Q: The target is an HD family hydrolase with this sequence: MKNETLNIRQQYATAAMQALIISGLNTGAWDDYADLGKSAYRIADAMIDSELLATCVEFKLQQEPAFHYIRTHSGRHFCYEAISLDAIDIDDIAQALSNICRFAGHLDDFYSVAQHSVLVSRLVPPELALEALLHDASEAYCQDIPAPLKALLPDYRDIEASVDNVIRSLFGLPLAHSPEVKHADLVMLATERRDLGIDDGDKWDILDGIAPTDEFVIHPLNPRQARQLFIARFNELWRIRVEQRRQEMLGDSTP

The starting minibinder is: MKFTEKEMEELINIMVKIAKNKGSLEDKIEIVRKEIKKLNVSKEVLNAYLDILSPFLDFLDVMSQ

In silico complex, binder last:
Amino acid sequence: MKNETLNIRQQYATAAMQALIISGLNTGAWDDYADLGKSAYRIADAMIDSELLATCVEFKLQQEPAFHYIRTHSGRHFCYEAISLDAIDIDDIAQALSNICRFAGHLDDFYSVAQHSVLVSRLVPPELALEALLHDASEAYCQDIPAPLKALLPDYRDIEASVDNVIRSLFGLPLAHSPEVKHADLVMLATERRDLGIDDGDKWDILDGIAPTDEFVIHPLNPRQARQLFIARFNELWRIRVEQRRQEMLGDSTP
Amino acid sequence: MKFTEKEMEELINIMVKIAKNKGSLEDKIEIVRKEIKKLNVSKEVLNAYLDILSPFLDFLDVMSQ
Repeated sequence: MKNETLNIRQQYATAAMQALIISGLNTGAWDDYADLGKSAYRIADAMIDSELLATCVEFKLQQEPAFHYIRTHSGRHFCYEAISLDAIDIDDIAQALSNICRFAGHLDDFYSVAQHSVLVSRLVPPELALEALLHDASEAYCQDIPAPLKALLPDYRDIEASVDNVIRSLFGLPLAHSPEVKHADLVMLATERRDLGIDDGDKWDILDGIAPTDEFVIHPLNPRQARQLFIARFNELWRIRVEQRRQEMLGDSTP
Repeated sequence: MKFTEKEMEELINIMVKIAKNKGSLEDKIEIVRKEIKKLNVSKEVLNAYLDILSPFLDFLDVMSQ
């Protein structure tokens, strides 16, 4: 018997529990309680009834084992043909981004995507900071591919866009990239050019009209330092968003 | 902190209600407002509920777009 609804139920139940864990609750509230498993499936059934699958988040229903996957640091299997919400984990993202060098490794010193992401998050208004922190999170699964090479690889771009959509959905971020985050990313590129020994004196058309920030000078961190900084920034920004939503649920309109 | 079984069931019932609701984010927030007024729980438990419900609302909002 083919049971497509049961498979999506399992994925949604897992995602619901993972989203709750991201809130930073003590594991004691979730200590393998049998009723918790039943409750996760009740939530999953409600999500199915509301037709949440009609969004741009892609799920594969009742599939054979994935053909093309990687094993992440936490031991999860991330499948590129069937990106499930339970394959995405913020600690895996932090681990991967902190070990991925910017500029395809053509710098004198190691400089990670994780550190880049933290710095970009400091160049936007607070309400966009979490989006900015996670704007390159898809690279945890797809690598940091230089834009000229990516332009030649349409299948890669489609896969990367799918990964990006799933990540943004999981963390409650708009699927469209905000112009302010895009601008902050360019300001950071200009700042990286200034600080990382890659200013060759040539005009970079993409940076036309874009000045580096005066707020800091970049000092490259090693992978462990960058990972710790990324996780700390994520936890900080997550707590802020939770508090803002809490005020709305209490009916408090105070900004 | 640890929820009692009753406290957990109350939280899960609220999560089911907002997940079933096909309305806007604001409609779901209004459901939460009404449901938390019915609760007879400590301030500590209520705050824990709100910490869980906050990111769940954001997730549902994105998934409905």

A: Every structure and outcome discussed here is computed rather than measured.

Q: Binder V62, on helix 3, rests against target S169, G172, L173 and L175. Following V62→A, how does binding compare with the starting design?

A: It is predicted to be better, so this mutant becomes the working design. Alanine keeps only target S169 and G172, which suggests that valine is slightly too bulky here.

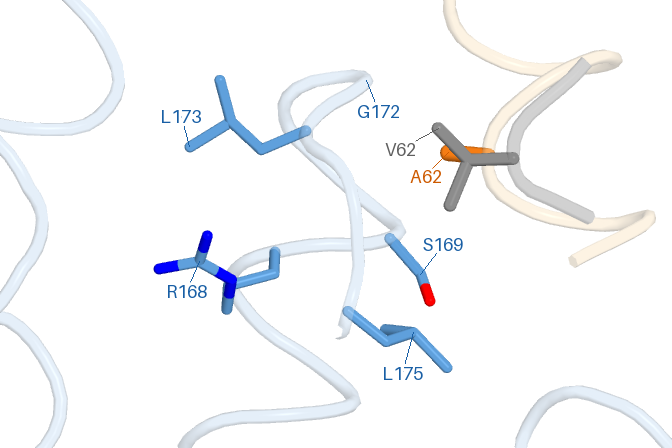
Binder V62→A near target S169, G172, L173 and L175, with the old side chain gray, the new one orange and target residues blue. These views use one predicted model apiece and draw its polar contacts as dashes; a bond that most other predictions lack is treated as absent in the text.

Q: Binder V16 touches target R42, binder K22 meets target S50, and binder D51 forms a salt bridge with target R246. Is V16→I + K22→D + D51→Q tolerated without loss of affinity?

A: No, predicted affinity falls. The new residues lose those contacts, Q51 merely grazes target V242, and hydrogen bonds from binder N13 and N47 to the two arginines disappear. Losing the charge pair may contribute, though no replacement is isolated.

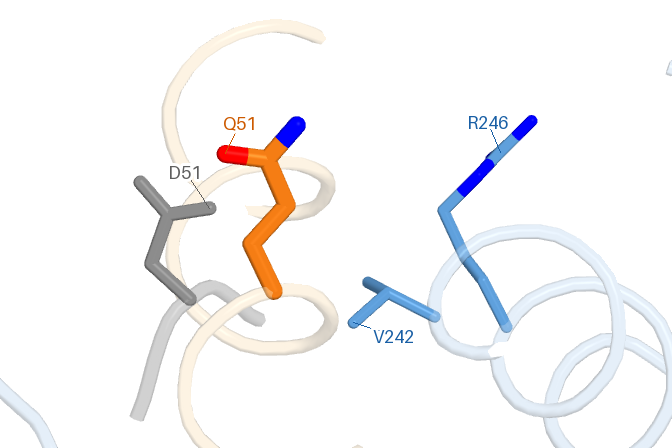
Binder D51→Q beside target V242 and R246.

Q: On helix 2, binder L25 brushes target R245. With L25→Y, is binding tightened or loosened?

A: Greatly loosened, by the look of the prediction, and no reliable bound arrangement emerges. Such a light contact does not explain this; perhaps tyrosine disturbs the binder's own packing.

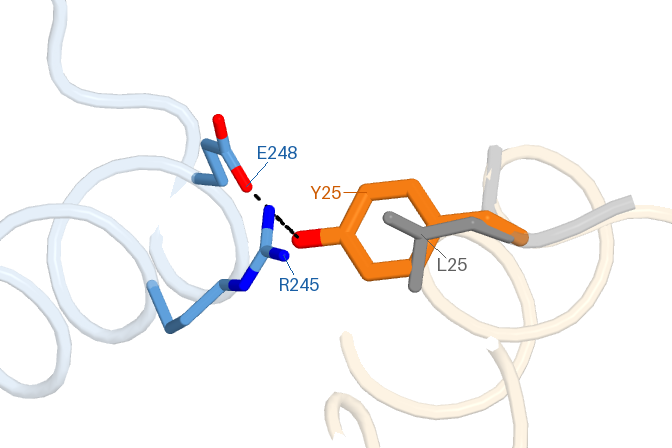
Binder L25→Y near target R245 and E248.

Q: Binder K2 skims target G28 and A29, while binder A62 meets target S169 and G172. Binder S54 lies against target V242 and R245, hydrogen-bonding to the valine's backbone. Is K2→L + S54→D + A62→S expected to keep, gain or lose binding?

A: It is expected to lose a great deal, and its placement becomes uncertain. Aspartate may sit poorly beside a backbone carbonyl, but the other replacements could share the blame.

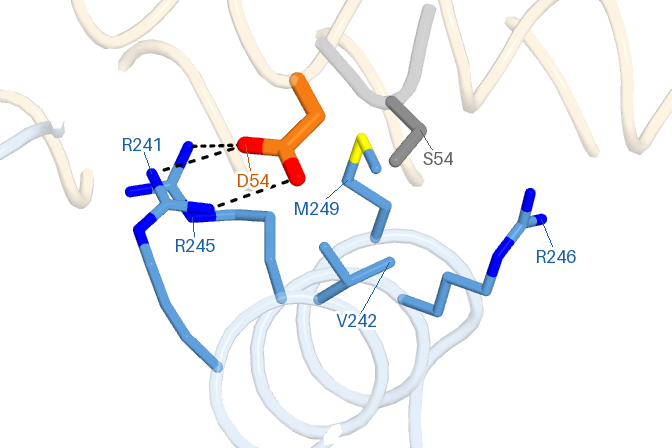
Binder S54→D among target R241, V242, R245 and R246.

Q: Binder N40, in a loop, has no lasting target contact. Binder L53 touches target M249, and binder M63 touches target Y12, L52 and L53. Can N40→K + L53→I + M63→L be regarded as beneficial?

A: Yes, modelled binding improves, and all three join the working design. Binder K40 stays unengaged, I53 keeps target M249, and L63 lightly brushes a patch including target M47, L52 and C56. Binder F3 and I29 also gain contacts with target A29 and M249, respectively. Better hydrophobic fit is plausible, but no single replacement earns the credit.

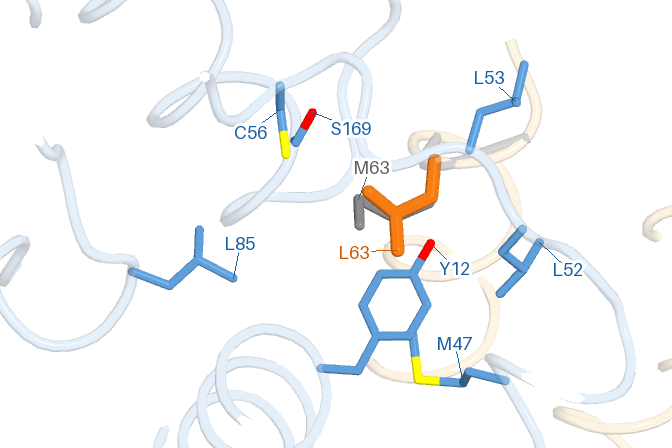
Binder M63→L near target Y12, M47, L52, L53 and C56.

Q: Binder L50, on helix 3, nestles against target R246, M249 and L250. How does L50→A compare with the working design?

A: It is predicted to bind worse. Alanine retains target R246 and L250 but loses M249, probably because it is too short to cover that hydrophobic side chain.

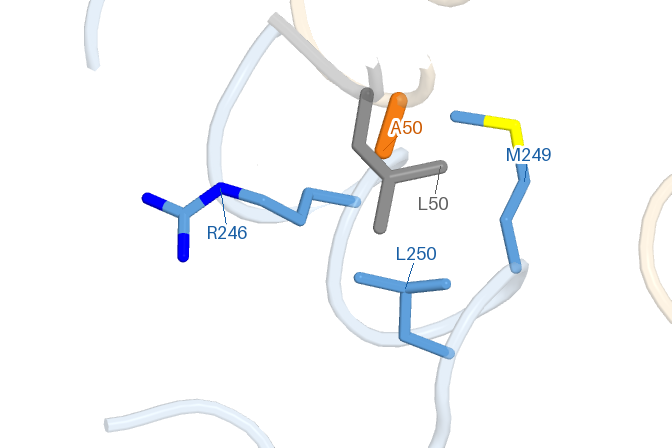
Binder L50→A facing target R246, M249 and L250.

Q: Binder D51 pairs with target R246, binder I52 touches target L20 and S23, and binder F59 sits among target A15, L85, S169 and L170. Does affinity survive D51→F + I52→L + F59→Y?

A: No, computed affinity drops sharply, leaving no trustworthy complex. Phenylalanine cannot form the salt bridge, which is one possible cause among the three changes.

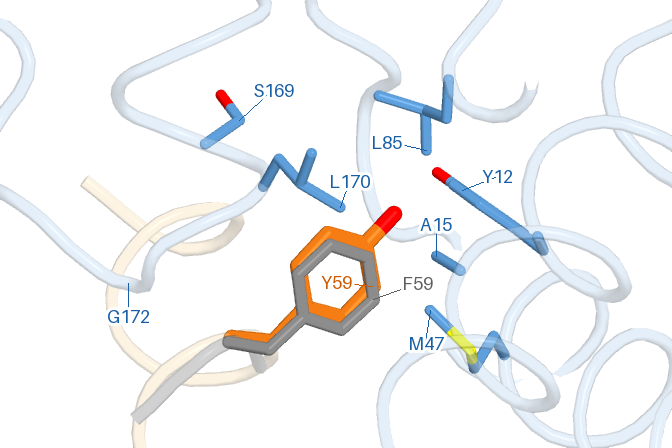
Binder F59→Y among target A15, L85, S169 and L170.

Q: Binder A62 lies against target S169 and G172. Does A62→F tighten or loosen binding?

A: It loosens predicted binding severely, and the binder has no dependable placement. Since alanine also beats valine, the likely reason is a lack of room for the ring.

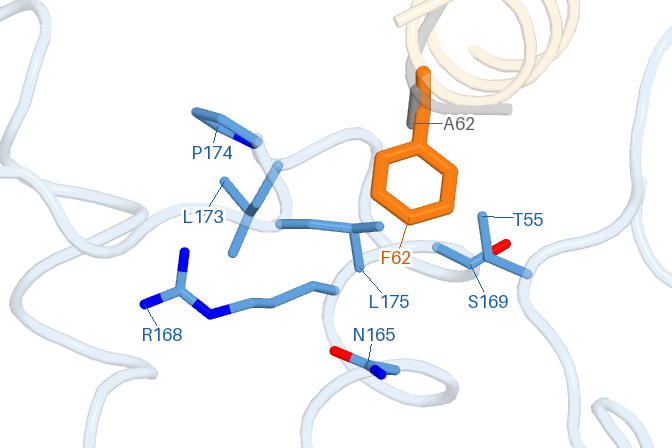
Binder A62→F near target R168, S169, L173 and L175.

Q: Binder P55, within helix 3, leans on target W238. Should P55→L keep, gain or lose binding?

A: A large loss is expected, with the complex too uncertain to read. Proline's compact ring may suit the tryptophan, or it may bend the helix in a way leucine does not.

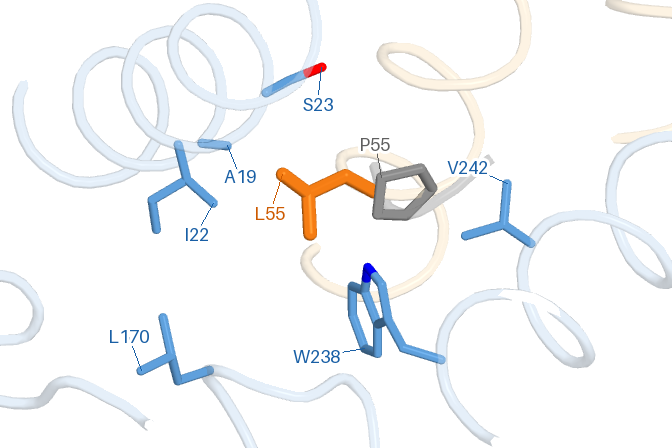
Binder P55→L near target S23, W238 and V242.

Q: Binder V32, on helix 2, contacts target M249. Is V32→M beneficial for engaging the target?

A: No, it is predicted to be highly detrimental, and no convincing binding mode remains. Several binder residues already surround target M249, so a longer side chain may crowd them.

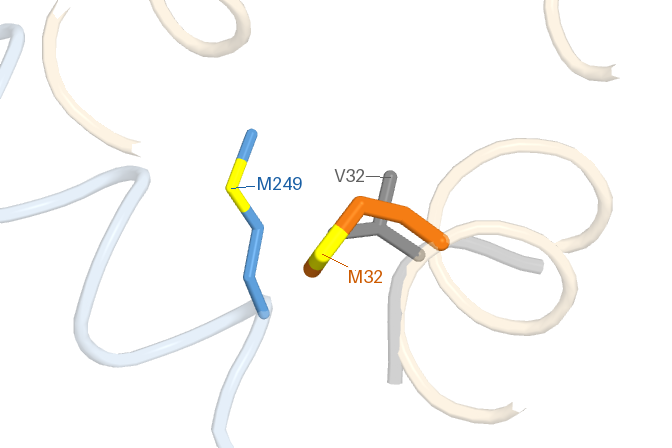
Binder V32→M beside target M249.

Q: Binder E9 forms a salt bridge with target R42, as binder D58 does with target R241 and R245. Binder F59 touches target A15, L85, S169 and L170. Is E9→Q + D58→E + F59→V tolerated?

A: No, much of the modelled affinity is lost, and new contacts cannot be assigned. Removing a charge, lengthening an acid and shrinking a hydrophobic side chain could each contribute.

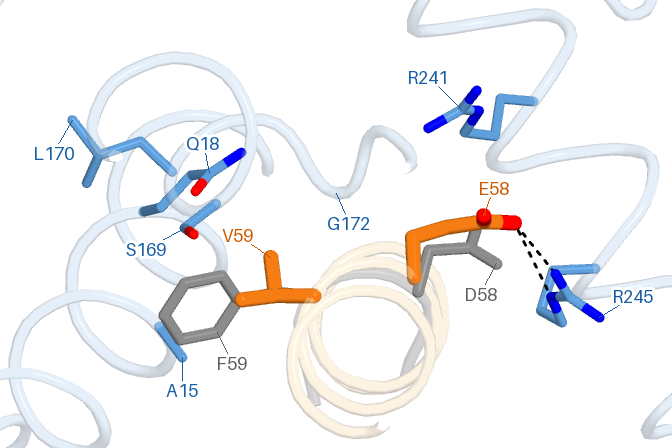
Binder D58→E + F59→V near target A15, S169, R241 and R245.

Q: Binder K20 touches target A46, binder A62 meets target S169 and G172, and binder L63 skims the patch around target L52. With K20→F + A62→Y + L63→H, is binding tighter or looser?

A: Far looser, according to the prediction, with no credible docked structure. Tyrosine may crowd position 62 as phenylalanine seems to, although its effect is not separated here.

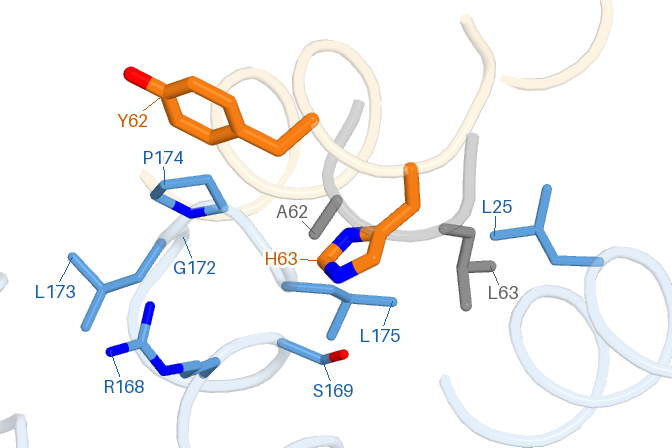
Binder A62→Y + L63→H near target S169, G172, L173 and L175.

Q: Binder S54 hydrogen-bonds to the backbone of target V242 and also touches target R245. Is S54→G likely to keep, gain or lose binding?

A: A gain is predicted, and the working design takes on G54. Glycine gives up the hydrogen bond and only grazes target R245 and M249, so its contacts do not explain the gain. Removing the side chain might let the helix settle better beside binder P55.

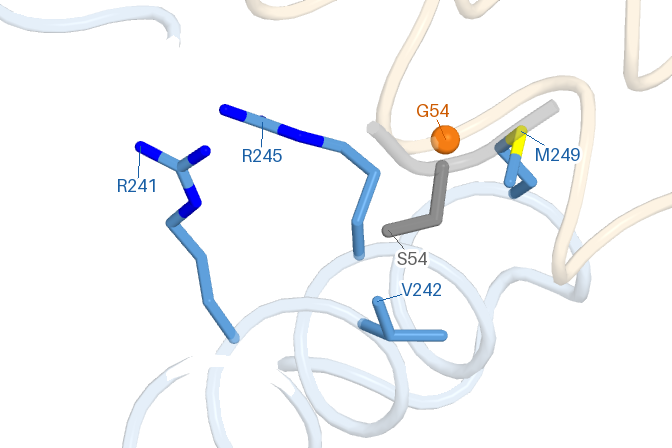
Binder S54→G near target V242, R245 and M249.

Q: Binder L46 brushes target L250, binder D51 touches target V242 and pairs with R246, and binder A62 now meets target G172. Does L46→E + D51→E + A62→M help?

A: No, it does great harm to computed binding, and the interface is unresolved. Methionine may overfill position 62, while the glutamates could put charge beside a hydrophobic patch and misalign the salt bridge.

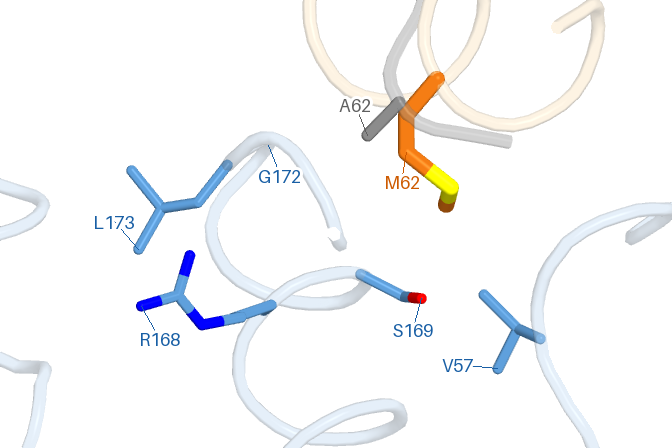
Binder A62→M near target R168, S169, G172 and L173.

Q: Binder I36 contacts target L250, binder F59 contacts target L85 and S169, and binder L63 contacts target L52 and C56. Following I36→V + F59→Y + L63→M, how does binding compare with the working design?

A: It is predicted to be worse. Binder V36 scarcely reaches target L250, Y59 adds target A15 and L170, and M63 moves to target Y12 and T55, with a backbone hydrogen bond to the latter. Thinner packing at position 36, or burial of tyrosine's hydroxyl, may outweigh the additions.

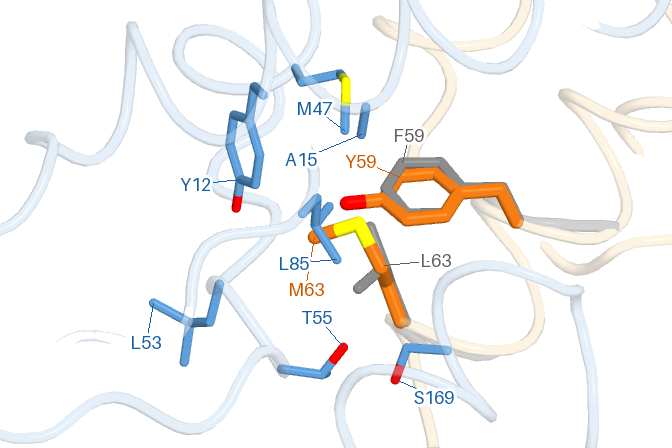
Binder F59→Y + L63→M near target Y12, A15, T55, L85 and S169.

Q: Binder N21, in a loop, just reaches target S50. Is N21→D tolerated without loss of affinity?

A: Yes, predicted affinity is about the same, and the working design keeps N21. Aspartate makes no persistent target contact, which suggests a peripheral position. A new salt bridge between binder K2 and target D31 brings no evident net benefit.

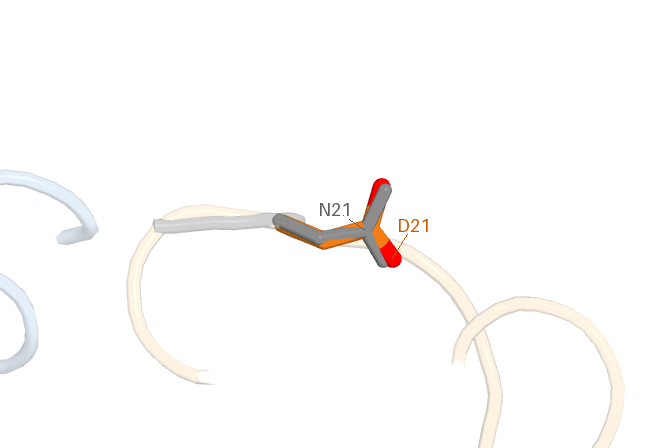
Binder N21→D, with no target residue close enough to be drawn.

Q: Binder F59 rests on target L85 and S169. With F59→S alone, is binding tightened or loosened?

A: Much loosened, by the look of the prediction. The binder shifts, and serine touches target A15 and hydrogen-bonds to the backbone of target S169, but loses L85. That bond apparently cannot make up for the ring's hydrophobic bulk.

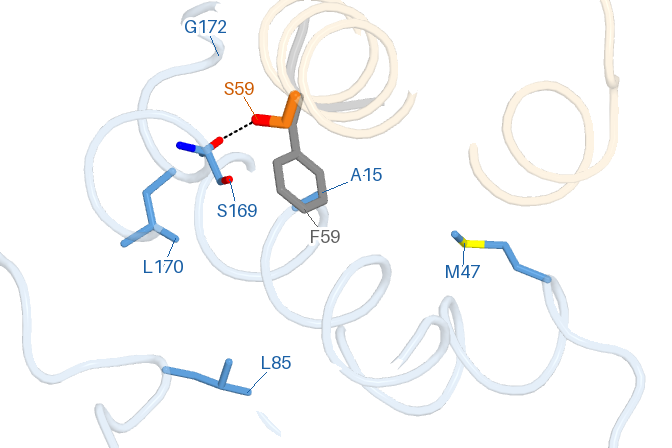
Binder F59→S among target A15, L85, S169 and L170.

Q: Which design comes out best overall?

A: The one carrying N40→K + L53→I + S54→G + V62→A + M63→L, which has a confidently modelled interface and is predicted to bind far better than the start: MKFTEKEMEELINIMVKIAKNKGSLEDKIEIVRKEIKKLKVSKEVLNAYLDIIGPFLDFLDALSQ

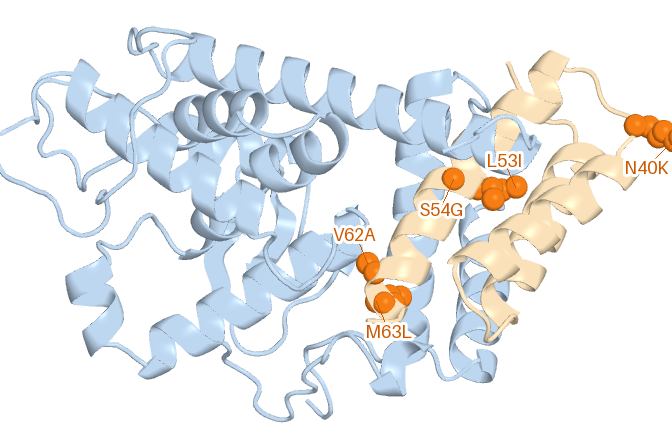
The final complex, with the target pale blue, the binder pale orange and side chains that differ from the start as orange spheres.

Q: What does this target want from a binder?

A: The predictions favor closely fitted aliphatic side chains around target M249 and L250, supplied by binder I29, V32, I36, L50, I53 and L57. They also favor binder P55 against target W238, phenylalanine at binder 59 against target L85, and very small residues at binder 54 and 62.

The best design also pairs binder E9, D51 and D58 with target R42, R246 and R241/R245, respectively. Keeping these acids looks prudent, although they change only alongside other replacements.

On the binder, the predictions argue against enlarging L25, V32 or A62, trimming L50 or F59, and exchanging P55 for leucine. Fit seems to matter more than extra contacts, since both A62 and G54 improve predicted binding while touching less of the target.